Engineer: The target is the co-chaperone DjlA N-terminal domain-containing protein from Bacteroidota: MYTNVVNNQDQALCHLFFHCCLEDNQFTEAEMDNLSGKLVTLGLQPKVHIKDELISYRSYKPSITSENEKAYLAWLIQLIRPVNELALYSYCVELCISDPTLDAREASFLSLLAEILDIRPDIAMIIEKLMAQRKTVELQKVF

The starting antibody Fv, numbered sequentially along each chain, is: VH: EVQLVESGGGLVQPGGSLRLSCAASEFTISDHAMSWVRQAPGKGLEWVSVILSVGVTNYADSVKGRFTISRDSSKNTLYLQMNSLRAEDTAVYYCARNLQPGVYDYWGQGTLVTVSS VL: DIQMTQPPSPLFASVGDRVTITCRASQSLRIWLAWYQQKPGKAPKLLIYKADTLHSGVPSRFSGSGSETEFTLTISSLQPDDFATYYCQQDNDFPLTFGQGTKVEIK

Analyst: Every structure and outcome here is predicted, and none comes from measurement.

Engineer: What is the net effect of heavy-chain Pro101Ile with light-chain Asp93Ser?

Analyst: A predicted gain in binding, making this the incumbent, the design that edits build on. In CDR-H3, isoleucine keeps proline's contact with target Gln78 and reaches Arg81. In CDR-L3, serine only grazes target Asn7 and Asn8, giving up aspartate's hydrogen bond to Asn8 and salt bridge to Lys47. The added packing may outweigh those losses.

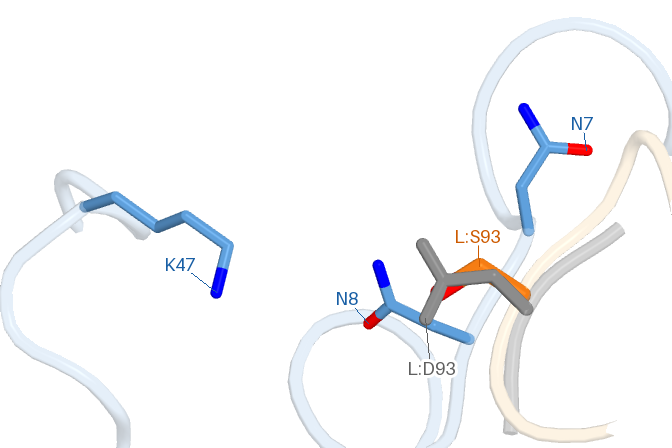
Light-chain Asp93Ser, old side chain gray and new orange, with target Asn7, Asn8 and Lys47 in blue. Each close-up shows one of several predicted models, with close polar atoms joined by dashes; a bond that most other predictions lack is treated as absent in the text.

Engineer: Rate heavy-chain Leu52Phe with light-chain Phe94Gln.

Analyst: Very harmful, by prediction, so the incumbent stays. Leu52 in CDR-H2 lies against target Trp75 and Gln78, and Phe94 in CDR-L3 against target Asn7, Trp75 and Leu79. Polar glutamine may suit that largely hydrophobic patch poorly, but the variant cannot be placed reliably, leaving its contacts unknown.

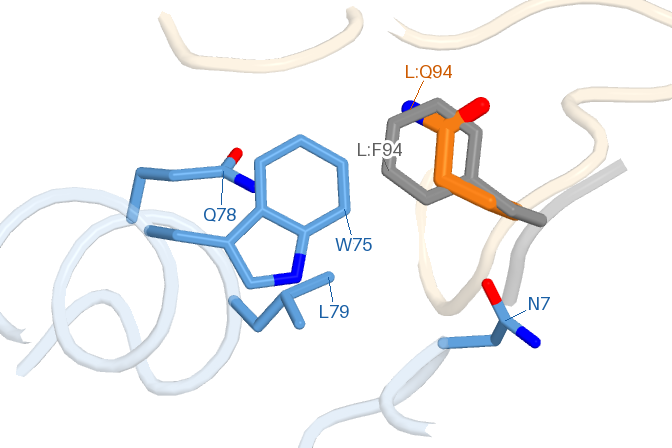
Light-chain Phe94Gln, overlaid on the earlier pose, near target Asn7, Trp75 and Leu79.

Engineer: Should I worry about heavy-chain Leu52Phe with light-chain Phe94Tyr?

Analyst: Yes, binding is predicted to worsen greatly. Both positions keep their partners, and light-chain Arg30 adds contact with target Gln45, so the contacts don't explain the drop.

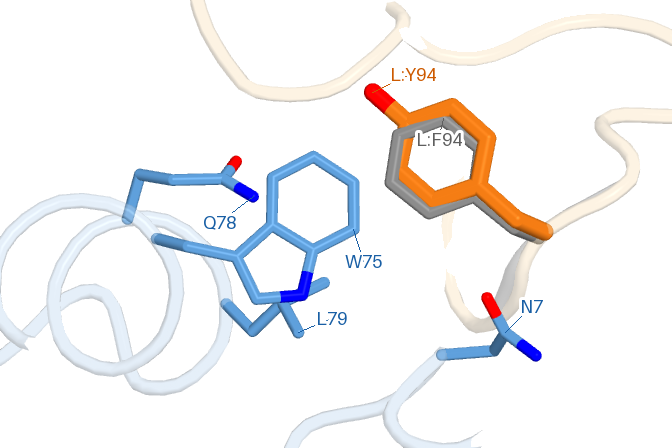
Light-chain Phe94Tyr beside target Asn7, Trp75 and Leu79.

Engineer: What do heavy-chain Val54Ile and Val56Leu do overall?

Analyst: They weaken predicted binding and are dropped. In CDR-H2, position 54 keeps target Ala71 and Ala74 and adds Lys70, while 56 keeps target Ala71 and Trp75. Larger side chains may fit less comfortably against this helix.

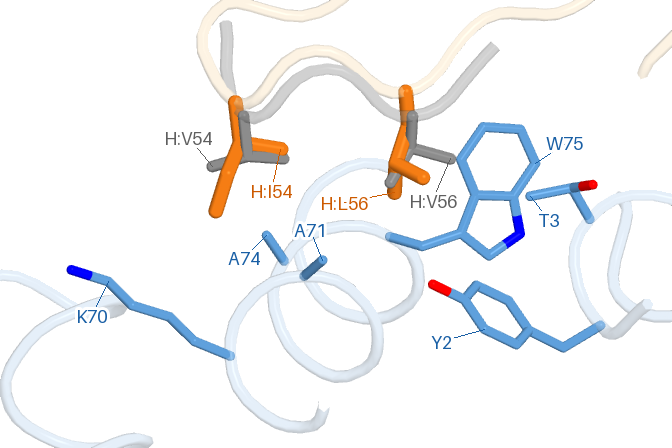
Heavy-chain Val54Ile and Val56Leu with target Lys70, Ala71, Ala74 and Trp75.

Engineer: How do you rate heavy-chain Ile101Val with light-chain Ser28Asp?

Analyst: Neutral in the predictions, so neither is kept. Valine holds target Gln78 but loses Arg81. In CDR-L1, aspartate hydrogen-bonds to target Gln45, which serine only brushes. The two effects may cancel.

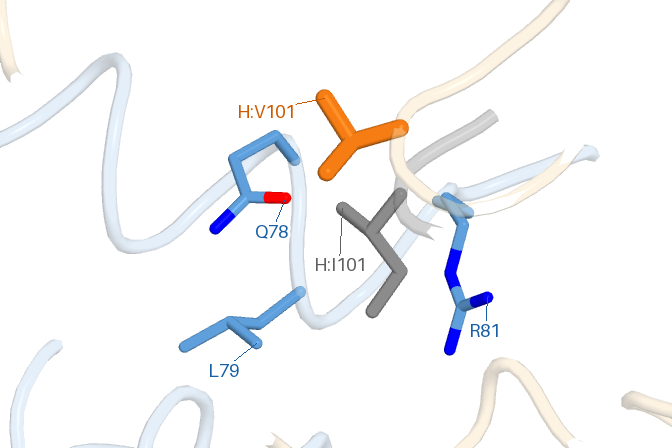
Heavy-chain Ile101Val near target Gln78, Leu79 and Arg81.

Engineer: Could heavy-chain Ile101Pro with light-chain Arg30Tyr hurt binding?

Analyst: Yes, it is expected to weaken. Proline loses target Arg81. In CDR-L1, arginine's salt bridge to target Asp10 and hydrogen bond to the Gly43 backbone vanish, and tyrosine finds no stable partner. Heavy-chain Val54 also loses target Ala71, and light-chain Gln27 its bond to target Lys47. Either edit could be responsible.

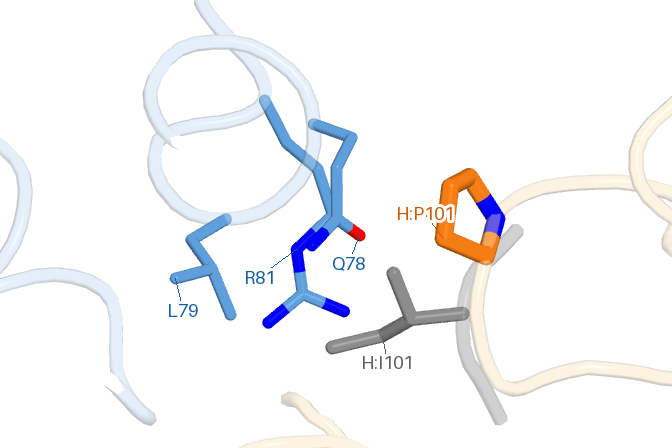
Heavy-chain Ile101Pro beside target Gln78, Leu79 and Arg81.

Engineer: What is the net effect of light-chain Arg30Lys and Ile31Asp?

Analyst: A predicted gain, and both join the incumbent. Lysine keeps the salt bridge to target Asp10 and hydrogen-bonds to Gln9 instead of Gly43. Position 31 has no lasting contact before or after. Light-chain Gln27 and Trp32 lose hydrogen bonds to target Lys47 and Gln9 respectively, so the contacts leave the gain largely unexplained.

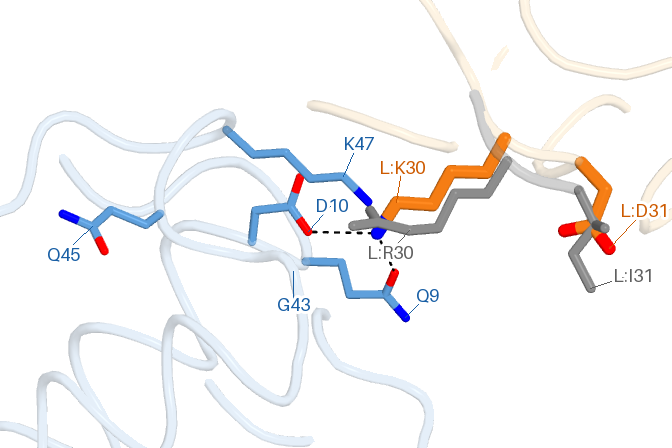
Light-chain Arg30Lys and Ile31Asp with target Gln9, Asp10 and Gly43.

Engineer: Rate a step combining heavy-chain Leu52Ile and light-chain Phe94Ile.

Analyst: Beneficial, by prediction, and both carry forward. Ile52 adds target Ala74 to Trp75 and Gln78. Ile94 loses target Leu79 but keeps Trp75 and Asn7, including the backbone hydrogen bond to Asn7. Compact, branched side chains may fit better around the tryptophan. Elsewhere, heavy-chain Asn58 bonds to target Thr3, the light-chain Ser28 backbone bonds to target Lys47, and heavy-chain Gln100 replaces Ile101 against target Arg81.

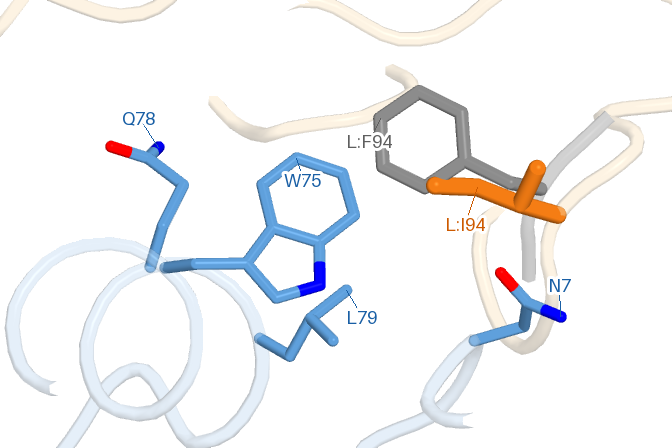
Light-chain Phe94Ile near target Asn7, Trp75 and Leu79.

Engineer: Should heavy-chain Thr57Ile with light-chain Ser93Val concern me?

Analyst: Yes, predicted binding worsens, and the incumbent stays. Position 57 only skims target Thr3 either way. Ser93 by now hydrogen-bonds to target Asn8, whereas valine, lacking a hydroxyl, just rests against it. Losing that bond may matter, as may losing light-chain Ser28's bond to target Lys47.

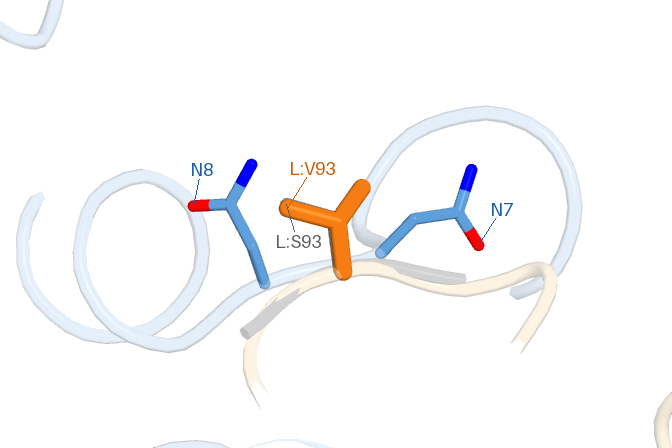
Light-chain Ser93Val beside target Asn7 and Asn8.

Engineer: On balance, what comes of heavy-chain Val56Ala with light-chain Ser28Ala?

Analyst: A large predicted loss. Valine sits against target Ala71 and Trp75, while Ala56 scarcely reaches target Tyr2, Thr3 and Trp75, probably leaving hydrophobic surface uncovered. Ala28 also loses the backbone bond to target Lys47. A new bond from heavy-chain Thr57 to target Thr3 apparently cannot compensate.

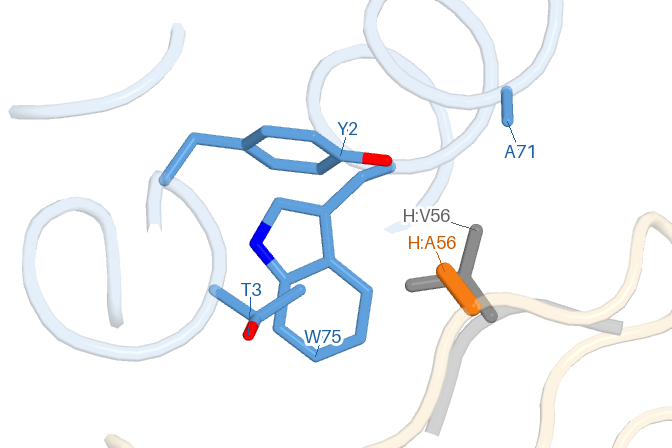
Heavy-chain Val56Ala with target Tyr2, Thr3, Ala71 and Trp75.

Engineer: How would you rate heavy-chain Val56Arg and Ile101Gly?

Analyst: Very harmful to predicted binding. No dependable pose emerges to show new contacts. Arginine puts a long, charged side chain where valine meets target Ala71 and Trp75, and glycine removes the side chain now touching target Gln78 and Leu79. Either could disrupt packing.

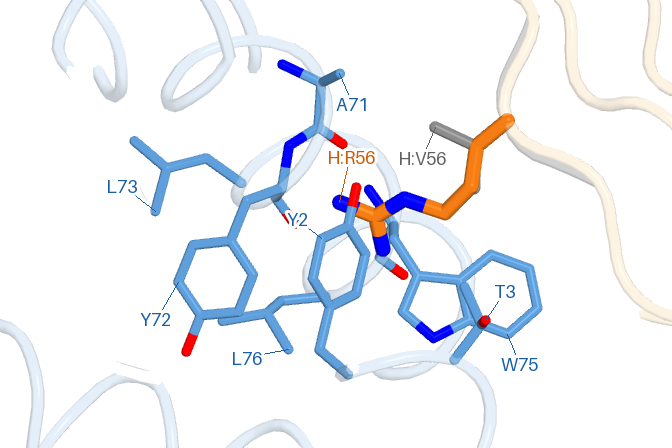
Heavy-chain Val56Arg, overlaid on the earlier pose, near target Ala71 and Trp75.

Engineer: Is heavy-chain Ile52Ser with light-chain Ser93Gln a risk?

Analyst: Yes, predicted binding falls sharply. Isoleucine covers target Ala74, Trp75 and Gln78, while small, polar serine merely grazes Gln78. Gln93 preserves the hydrogen bond to target Asn8, so position 52 is the likelier cause, although contacts elsewhere with target Gln45, Lys47 and Leu79 also go.

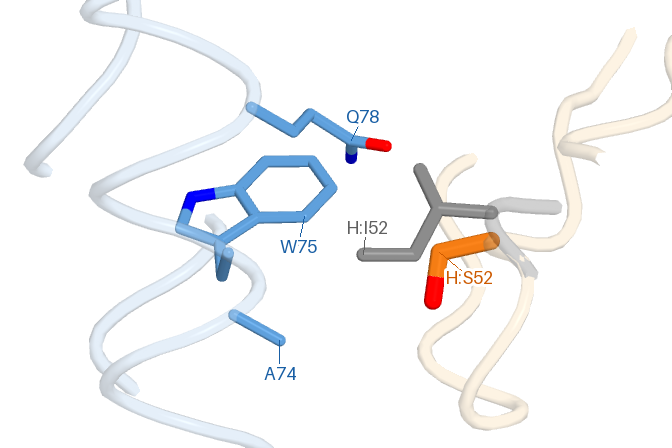
Heavy-chain Ile52Ser beside target Ala74, Trp75 and Gln78.

Engineer: What is the net result of heavy-chain Ile52Leu with light-chain Lys30Tyr?

Analyst: A loss in modelled binding. Leucine gives up target Ala74. Tyrosine lies against target Gln9, Asp10 and Lys47 and hydrogen-bonds to Asp10, but cannot form lysine's salt bridge. Both steps with tyrosine here fare worse, suggesting that positive charge matters, though neither isolates it. The heavy chain also loses packing against target Leu79 and Arg81.

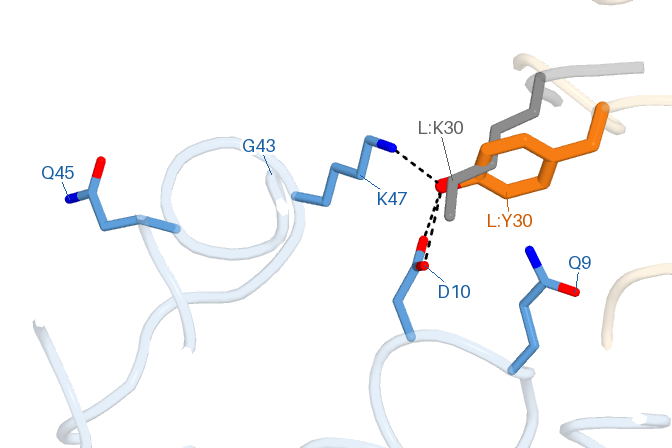
Light-chain Lys30Tyr with target Gln9, Asp10 and Lys47.

Engineer: Rate heavy-chain Ala33Pro and Val56Ile.

Analyst: Harmful, according to the predictions. Position 33 in CDR-H1 hardly meets target Gln78 either way. Ile56 keeps target Ala71 and Trp75, but heavy-chain Ile52 loses target Ala74. Extra bulk or proline's rigidity may shift the loops.

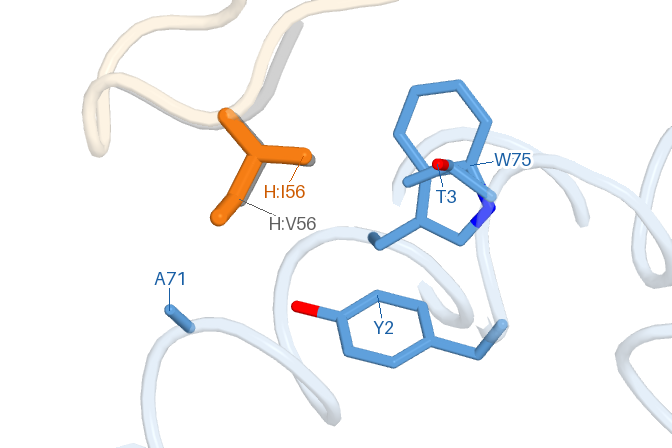
Heavy-chain Val56Ile near target Ala71 and Trp75.

Engineer: Which design is best overall?

Analyst: The incumbent carrying heavy-chain Leu52Ile and Pro101Ile with light-chain Arg30Lys, Ile31Asp, Asp93Ser and Phe94Ile. It is predicted to bind far better than the start, with a confidently modelled interface: VH: EVQLVESGGGLVQPGGSLRLSCAASEFTISDHAMSWVRQAPGKGLEWVSVIISVGVTNYADSVKGRFTISRDSSKNTLYLQMNSLRAEDTAVYYCARNLQIGVYDYWGQGTLVTVSS VL: DIQMTQPPSPLFASVGDRVTITCRASQSLKDWLAWYQQKPGKAPKLLIYKADTLHSGVPSRFSGSGSETEFTLTISSLQPDDFATYYCQQDNSIPLTFGQGTKVEIK

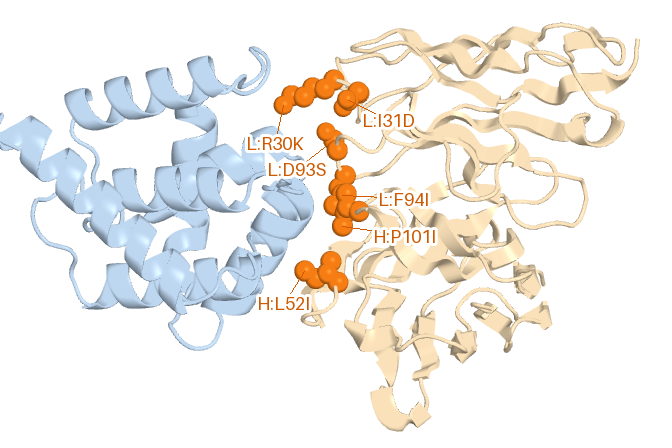
The final complex, target pale blue and binder pale orange, with side chains that differ from the start as orange spheres.

Engineer: What does this target want from a binder?

Analyst: The predictions favor medium-sized, branched hydrophobic residues along the target helix from Ala71 to Leu79: heavy-chain Ile52, Val54, Val56 and Ile101, plus light-chain Ile94. Around them, they favor polar light-chain partners: positive Lys30 for target Asp10, negative Asp91 for target Arg81, and hydrogen-bonding Ser93 for target Asn8. Light-chain Trp32 against target Gln9 and Arg81, and heavy-chain Asn58 against target Thr3 and Trp75, also support the interface.

Since the edits come in pairs, single-position preferences are inferences. They argue against phenylalanine or serine at heavy-chain 52, shrinking, enlarging or charging heavy-chain Val56, glutamine or tyrosine at light-chain 94, valine at light-chain 93, and tyrosine at light-chain 30.